# Nanobody mutations against a COQ10 START domain protein

The target was a coenzyme Q-binding protein COQ10 START domain-containing protein from unclassified Gammaproteobacteria.

Target sequence: MEIHYKIYCTYSCNFNLYQRIYSVNYIDKSEDINVDISTIFTLINNVNGYKSFLPWCKNSTIISNIDNIIIGEIEISKNLINWKFKTSNSYIKDKTIKLELVDGPFSHLNGEWNFKKKDNFNTQVSLYLEYQFDNRIIEMSLKPIFSSIMNSILDSFISEAFRIKNDKQT

Starting nanobody, numbered sequentially along the chain: EVQLVESGGGLVQAGGSLGLSCSASGLTVSTSVMGWYRQAPGKQREFVARILRTGSINYADTVKGRFTISRDNAKNTVYLQMNSLKPEDTAVYYCSSPDENKRRYWGQGTLVTVSS

This is the structural model for those sequences.
């Protein structure tokens, strides 16, 4: 019987090892919500508004919005760490917001919000986002914070969307 | 027990075309995020193309207009059609899908070599 020692296992160990060796940071979430598509889309697309309801968001700014491309900057402040990044958000109203990195402490960041109208009062909202930090030092400092934010970000937007919906009903 | 098996790699001259396939088992291609990544020698693995659960498609800027991702749900297979190939496209190409536990499934890869 041979003992497996290295990355090239002799047989069945290789097979299972390759399935899980290399990982990429990502978020893949979807929710069906009782909010109309225009309300949730407009909320997520309005980067200027993030600072008013996201507690981790120290500042958020639309730098430009031309031809359905928003250049946005978000400043995160949490655990005495302040940092910021910019994205290019290419959107199709009430359908998609595609995110690509412009600037920040990432080697890459890309993803997409998707919106599907179920009926006039119900929407399926989905987020897929991939990211990797520039190096291990930056990763050690920022990954716990950013992962926490990204894991909760859909719920944060849904909560605010319900608040907006309820305000309209008064 | 998810398996992703890539095929279709090989040697091709610059300007040529290749089609890659990824046969999946243990997951359903039509309800999964499926993607292609590549790794050149000495470089980090990089994103190439992705189909989201919604059917929406994303491409890396370096391949837009040249590469096309598609899927055949009946065959549980994802494809990458690569046209107008350049020497810088030389890499091992991997099929991938996220798993529920914040990791990804990867195939063993297929080598594409583009000669000038």
């Amino acid at each position: 019987m041979e003992i497996h020692y290295k990355i090239y296992c002799t047989y069945s160990c290789n097979f299972n090892l390759y399935q899980r060796i290399y990982s990429v940071n990502y978020i893949d979430k979807s929710e069906d919500i009782n909010v109309d598509i225009s309300t949730i889309f407009t909320l997520i697309n309005n980067v200027n508004g993030y600072k008013s309801f996201l507690p981790w968001c120290k500042n958020s700014t639309i730098i430009s919005n031309i031809d359905n491309i928003i250049i946005g900057e978000i400043e995160i402040s949490k655990n005495l760490i302040n940092w910021k990044f910019k994205t290019s958000n290419s959107y199709i109203k009430d359908k998609t917001i595609k995110l690509e990195l412009v600037d920040g402490p990432f080697s890459h960041l890309n993803g997409e919000w998707n919106f599907k109208k179920k009926d006039n009062f119900n929407t399926q909202v989905s987020l897929y986002l991939e990211y990797q930090f520039d190096n291990r030092i930056i990763e050690m400092s920022l990954k716990p914070i950013f992962s926490s934010i990204m894991n909760s970000i859909l719920d944060s937007f849904i909560s605010e969307a319900f608040r907006i919906k309820n305000d309209k009903q008064t | 027990e998810v398996q992703l098996v890539e095929s279709g790699g090989g040697l091709v001259q610059a300007g040529g075309s290749l089609g890659l396939s990824c046969s999946a088992s243990g997951l359903t291609v039509s309800t999964s995020v499926m993607g292609w990544y590549r790794q050149a020698p000495g470089k980090q693995r990089e994103f190439v193309a992705r189909i989201l659960r919604t059917g929406s498609i994303n491409y890396a800027d370096t391949v837009k207009g040249r590469f096309t991702i598609s899927r055949d749900n009946a065959k549980n297979t994802v494809y990458l059609q690569m046209n107008s190939l350049k020497p810088e496209d030389t890499a091992v190409y991997y099929c991938s899908s996220p798993d529920e536990n914040k990791r990804r499934y990867w195939g063993q890869g297929t080598l594409v070599t583009v000669s000038s």

All structures and binding effects described here were predicted by computer, and none was measured.

## The CDR2 and CDR3 loops

The first candidate combined L52Q in CDR2 with D99S in CDR3, and predicted affinity decreased sharply. The binder's Leu52 had rested against target Glu112 and Tyr128, while its Asp99 made a backbone hydrogen bond to target Tyr26. The mutant had no reliable pose. Glutamine may have been too polar to replace leucine, but either mutation could have been responsible.

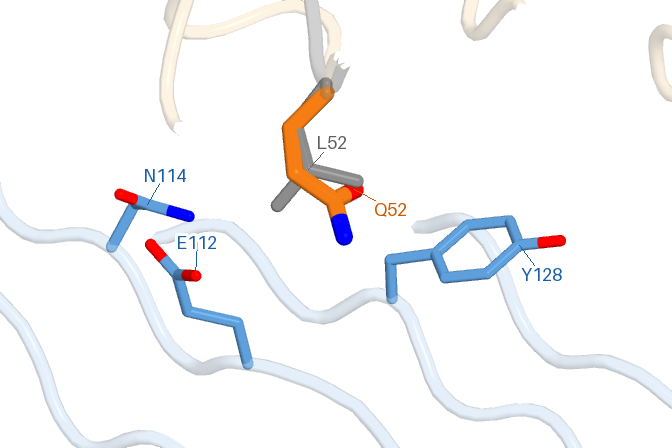
L52Q near target Glu112, Asn114 and Tyr128, overlaid on the earlier pose, with the old side chain gray, the new one orange and target residues blue. In every panel, a dashed line is a polar contact in that particular model; the description keeps to bonds found in a majority of the models.

Pairing L52F with R103Y was expected to help greatly, and this became the current lead. Phe52 kept leucine's partners and also reached target Lys98 and Gly111. In CDR3, Arg103 had only grazed the target's Tyr26, whereas Tyr103 made a backbone hydrogen bond to it and lay against target Arg20 and Ile21. The binder shifted, bringing its Phe47 onto target His108 and trading Asn58 for Thr54 as a hydrogen-bond partner of target Glu112. Both rings plausibly added buried surface, though their contributions could not be separated.

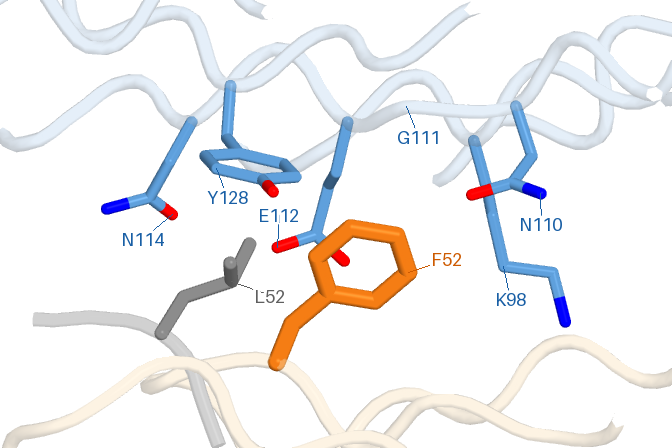
L52F with target Lys98, Asn110, Gly111, Glu112, Asn114 and Tyr128.

With F52H, predicted affinity fell steeply. Phe52's packing across target Lys98, Gly111, Glu112 and Tyr128 gave way to an uncertain pose. Histidine is also aromatic, but it is smaller and more polar, which suggested that this patch preferred a nonpolar surface.

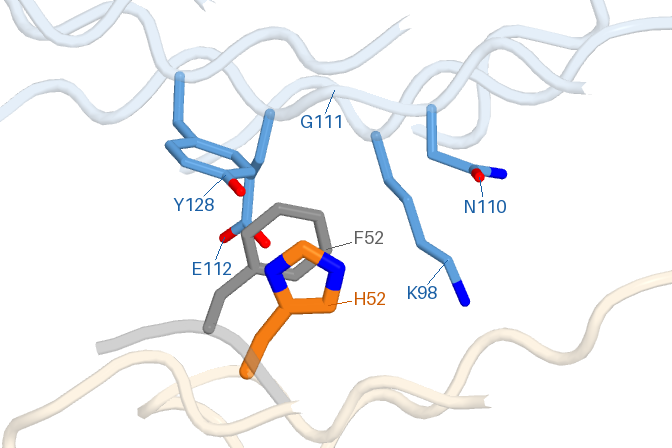
F52H with target Lys98, Asn110, Gly111, Glu112 and Tyr128.

Next door, R53H was expected to hurt badly. The binder's Arg53 had formed a salt bridge with target Asp28, and no dependable complex emerged without it. Histidine is shorter and mostly neutral, so it probably lacked the reach and charge to take over.

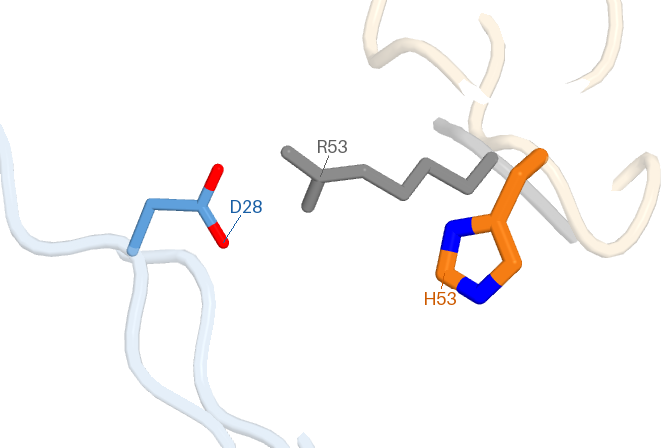
R53H beside target Asp28.

Combining V33P in CDR1 with Y103F brought a large decrease in predicted affinity. The binder's Val33 had touched target Tyr128, and Tyr103 had contacted target Arg20, Ile21 and Tyr26. The mutant could not be placed with confidence. Proline may have distorted CDR1, although the loss of the tyrosine hydroxyl could also have mattered.

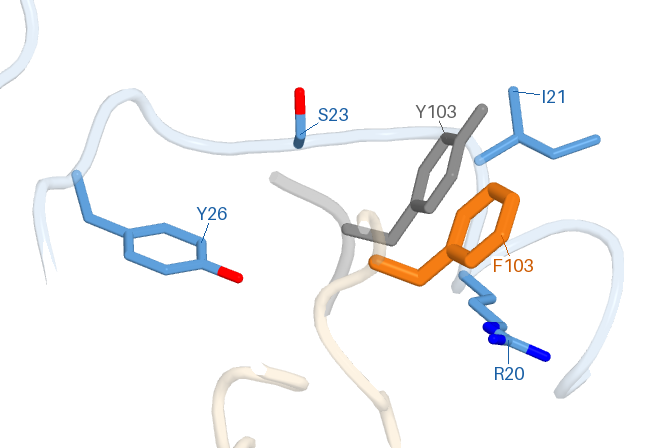
Y103F near target Arg20, Ile21, Ser23 and Tyr26, overlaid on the earlier pose.

T54S with P98F was also expected to do considerable harm. In the current lead, Thr54 hydrogen-bonded to target Glu112 and lay against it and Asn114, while Pro98 sat on target Tyr26 and Tyr128. No convincing pose remained. Serine kept the hydroxyl but lost a methyl group, and phenylalanine replaced a compact, rigid residue with a bulky one that may not have fitted.

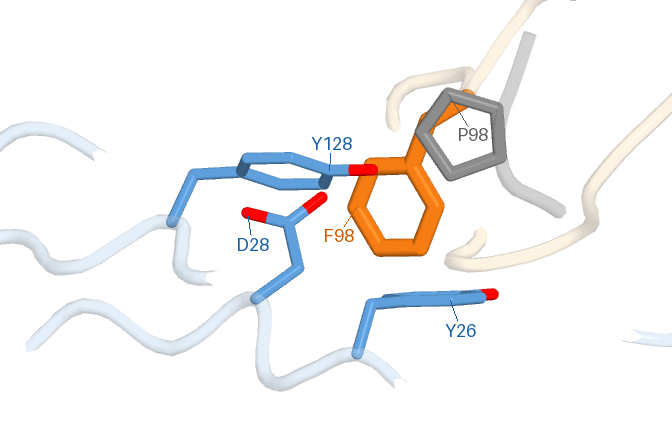
P98F near target Tyr26, Asp28 and Tyr128, overlaid on the earlier pose.

The single mutation D99E lowered predicted affinity dramatically. Besides its backbone bond to target Tyr26, the binder's Asp99 formed a salt bridge with target Arg20 in this lead. Glutamate preserved the charge, yet the pose became unreliable. Its extra length may have disturbed the loop, but the contacts did not establish a cause.

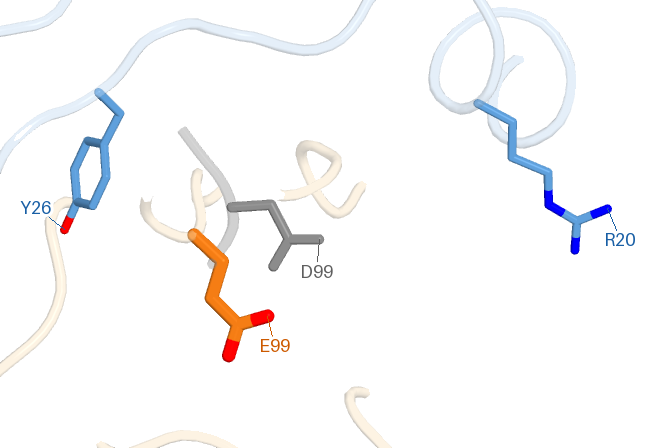
D99E with target Arg20 and Tyr26.

## Around the target's Tyr128 and Glu130

For V33K with R104K, predicted affinity decreased heavily. The binder's Val33 had met target Tyr128, while Arg104 had covered target Val24 and Tyr26, hydrogen-bonded to Tyr128 and formed a salt bridge with Glu130. The mutant's placement was unresolved. Lys33 may have forced a long, charged chain into a snug spot, and Lys104 lacked arginine's flat tip for packing.

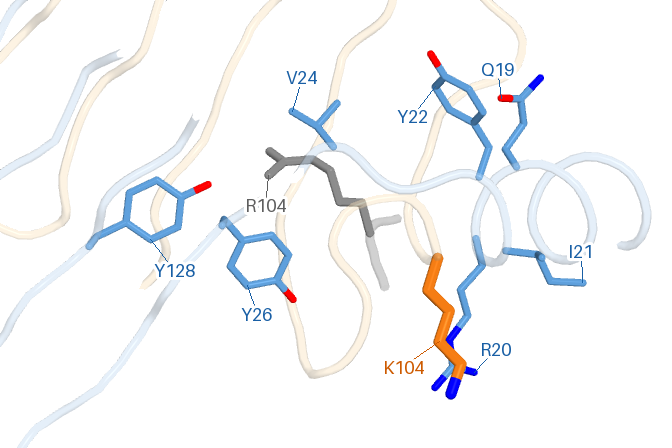
R104K near target Gln19, Arg20, Ile21, Tyr22, Val24, Tyr26 and Tyr128, overlaid on the earlier pose.

I57T together with R104F was expected to help, and the pair was carried into the current lead. Thr57 kept isoleucine's backbone hydrogen bond to target Lys98. Phe104 gave up arginine's polar links to target Tyr128 and Glu130 but stayed against Val24 and Tyr26, whose side chains suit a hydrophobic ring.

The pose moved too. The binder's Tyr37 packed against target Val24 and His108 instead of Glu130, and Asn58 bonded to the backbone of target Leu99, while binder Arg50 lost touch with target Asn110 and Tyr128. Neither mutation could claim the gain alone, but Arg104's salt bridge was evidently dispensable here.

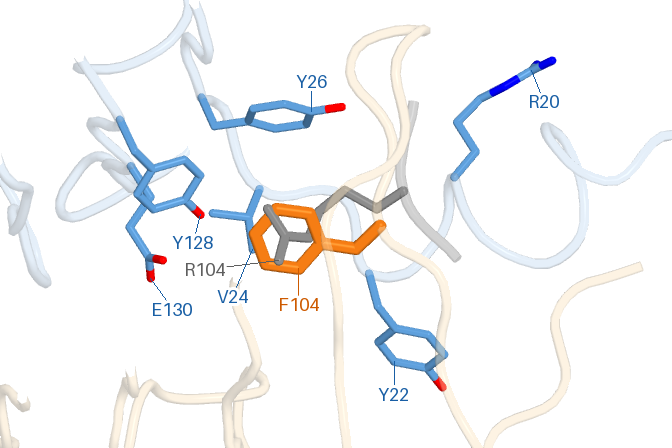
R104F with target Arg20, Tyr22, Val24, Tyr26, Tyr128 and Glu130.

R50Q, in CDR2, was expected to hurt severely. The binder's Arg50 had supplied the remaining salt bridge to target Glu130, and the glutamine version found no trustworthy pose. A shorter, neutral side chain probably left that acid without an adequate partner.

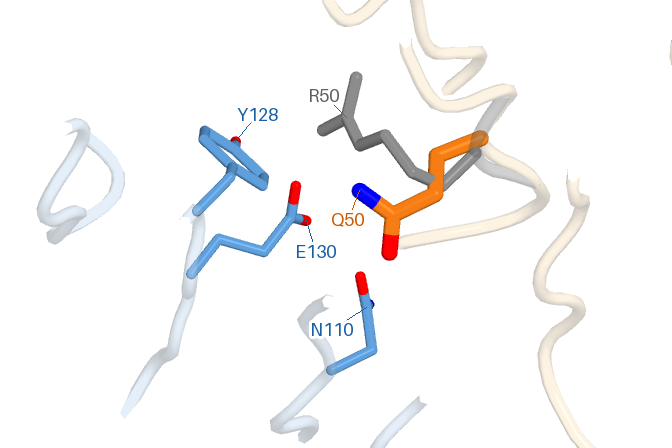
R50Q near target Asn110, Tyr128 and Glu130, overlaid on the earlier pose.

When S56D was joined by F104V, predicted affinity dropped a long way. The binder's Ser56 had hydrogen-bonded to target Glu112, and Phe104 had covered target Val24 and Tyr26. How the mutant would dock was unclear. Aspartate would be expected to repel Glu112, and valine offered less packing surface, so either could explain the loss.

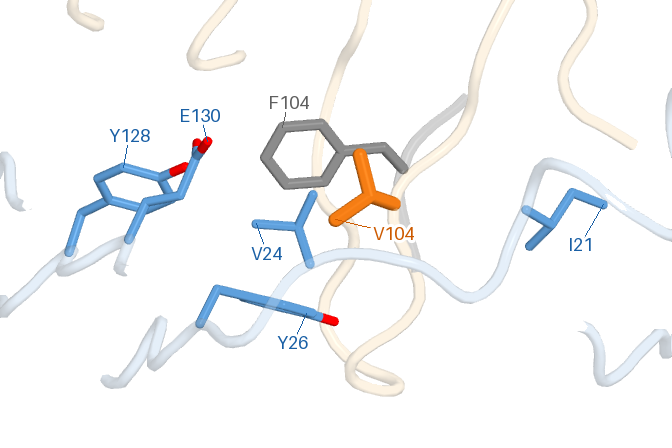
F104V with target Ile21, Val24, Tyr26, Tyr128 and Glu130.

## CDR2 along the target's strands

The candidate carrying F52R and Y105N showed a major decrease in predicted affinity. Phe52 had spanned target Lys98, Gly111, Glu112 and Tyr128, whereas Tyr105 in CDR3 had no persistent contact with the target. No reliable pose was obtained. A flexible, charged arginine in place of the ring was the more obvious suspect, though Asn105 might have altered the binder's own loop.

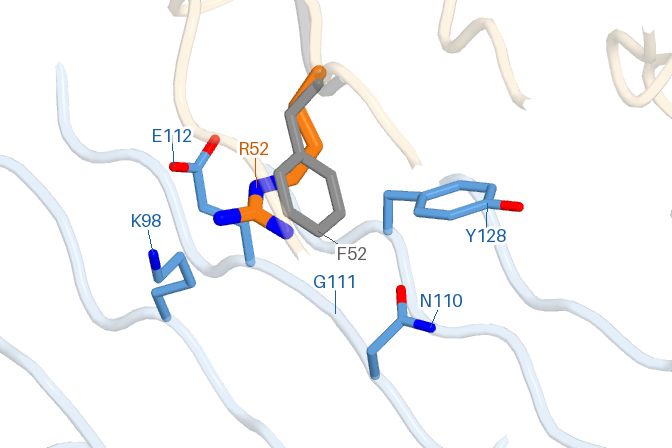
F52R near target Lys98, Asn110, Gly111, Glu112 and Tyr128, overlaid on the earlier pose.

T54E plus S56G was expected to hurt substantially. The binder's Thr54 and Ser56 had both hydrogen-bonded to target Glu112. Glu54 stayed against target Asn114 and gained a salt bridge with Lys116, but Gly56 hardly reached Glu112. The complex shifted, and binder Tyr103 lost its backbone bond to target Tyr26. The new salt bridge apparently could not make up for these lost bonds.

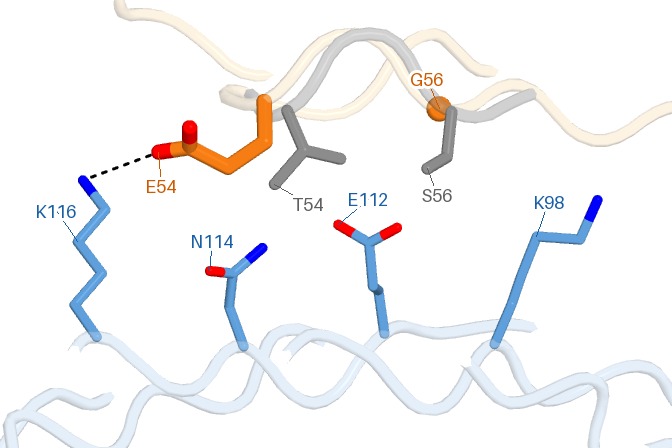
T54E and S56G with target Lys98, Glu112, Asn114 and Lys116.

Predicted affinity decreased with F52S, though less drastically than with histidine. The ring's broad packing was replaced by a hydrogen bond from Ser52 to target Glu112. Binder Arg50 regained target Asn110 and Tyr128, while binder Asn58 exchanged its bond to target Leu99 for one to Glu100. Serine was perhaps small enough to be accommodated where larger polar residues were not, without recovering the ring's buried surface.

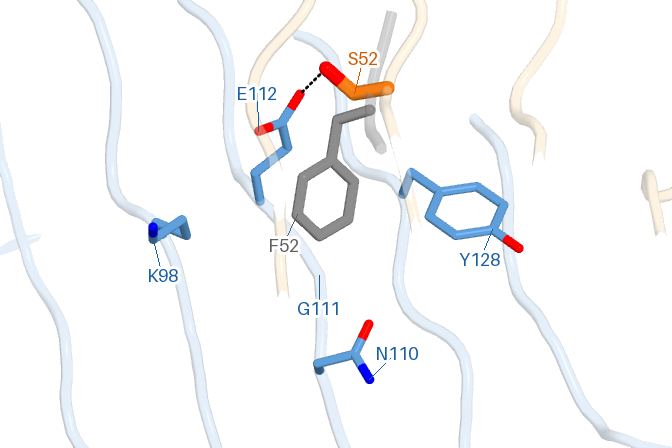
F52S with target Lys98, Asn110, Gly111, Glu112 and Tyr128.

With N58S, predicted affinity increased, making this the current lead. The binder's Asn58 had leaned on target Lys98, Glu100 and Asn110 and bonded to the backbone of Leu99. Ser58 stayed against Asn110 and hydrogen-bonded directly to Glu100, which lost its salt bridge with binder Lys64. A compact hydroxyl may have fitted beside this acid better than the larger amide.

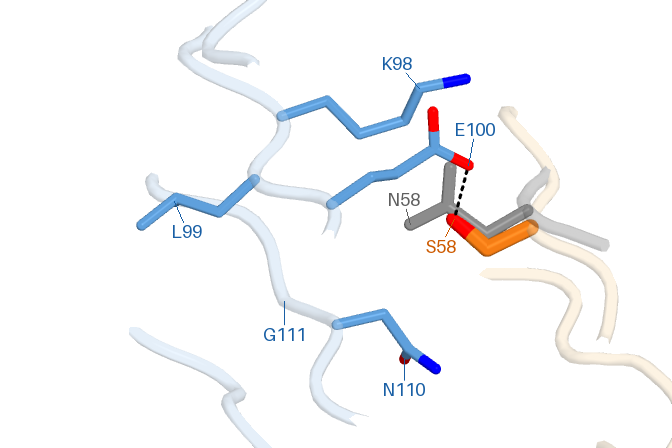
N58S with target Lys98, Leu99, Glu100, Asn110 and Gly111.

## CDR3 beside the target's Tyr26

D99G with K102G left predicted affinity essentially unchanged, and the current lead was retained. Gly99 preserved aspartate's backbone bond to target Tyr26. Gly102 lost lysine's hydrogen bonds to target Tyr26 and Asn151, and only brushed Ser23, Val24 and Tyr26. Neither side chain seemed essential in this lead, where Asp99 no longer bridged to target Arg20.

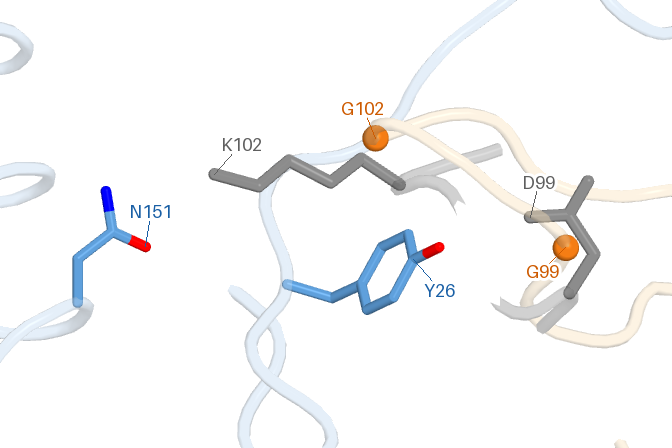
K102G and D99G with target Tyr26 and Asn151.

P98I with D99V was expected to hurt a great deal. The binder's Pro98 had nestled against target Tyr26 and Tyr128, and Asp99 had bonded to Tyr26 through the backbone. The mutant yielded no credible pose. Adjacent beta-branched residues may have disfavored the loop shape that those contacts required.

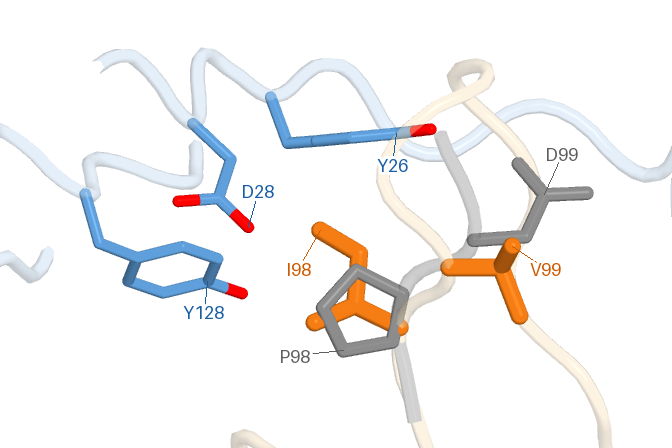
P98I and D99V with target Tyr26, Asp28 and Tyr128.

## The assembled interface

The best design overall was the lead reached with N58S, which also carried L52F, T57 from I57T, R103Y and R104F. Its predicted affinity was far higher than that of the starting nanobody, and its interface was modelled with confidence.

Final sequence: EVQLVESGGGLVQAGGSLGLSCSASGLTVSTSVMGWYRQAPGKQREFVARIFRTGSTSYADTVKGRFTISRDNAKNTVYLQMNSLKPEDTAVYYCSSPDENKYFYWGQGTLVTVSS

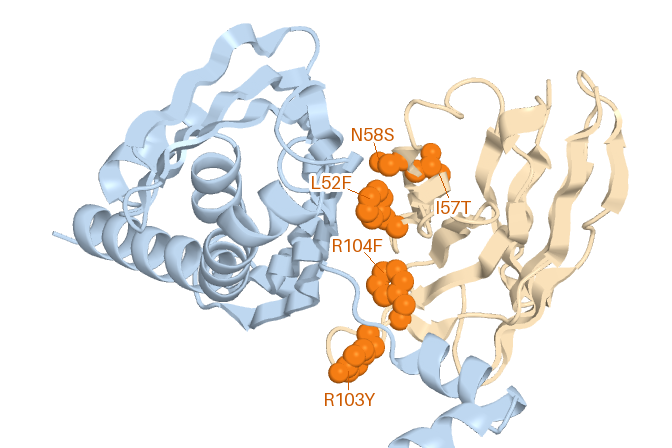
The final complex, with the target pale blue, the binder pale orange and side chains that differ from the start shown as orange spheres.

## What this target wants from a binder

The predictions favored a nonpolar ring at binder position 52, spread over target Lys98, Asn110, Gly111, Glu112 and Tyr128. Around it, they favored partners for the target's acids: Arg50 for Glu130, Arg53 for Asp28, and small hydroxyl residues at 54 and 56 for Glu112 and at 58 for Glu100. Support was clearest at binder positions 50, 52, 53 and 58, which were each mutated alone.

In CDR3, the favored arrangement had compact Pro98 against target Tyr26 and Tyr128, backbone hydrogen bonds to Tyr26, and aromatics at 103 and 104 along the target's Ser23 to Tyr26 stretch. Val33 in CDR1 added packing on target Tyr128. These preferences were less certain because they came from paired mutations. Binder positions 99 and 102 together tolerated glycine.

The predictions argued against polar replacements for the binder's Phe52, removing the charge at 50 or 53, and lengthening Asp99 to glutamate. More tentatively, they disfavored acids near target Glu112, proline or lysine at binder position 33, and bulky or branched residues at 98 and 99.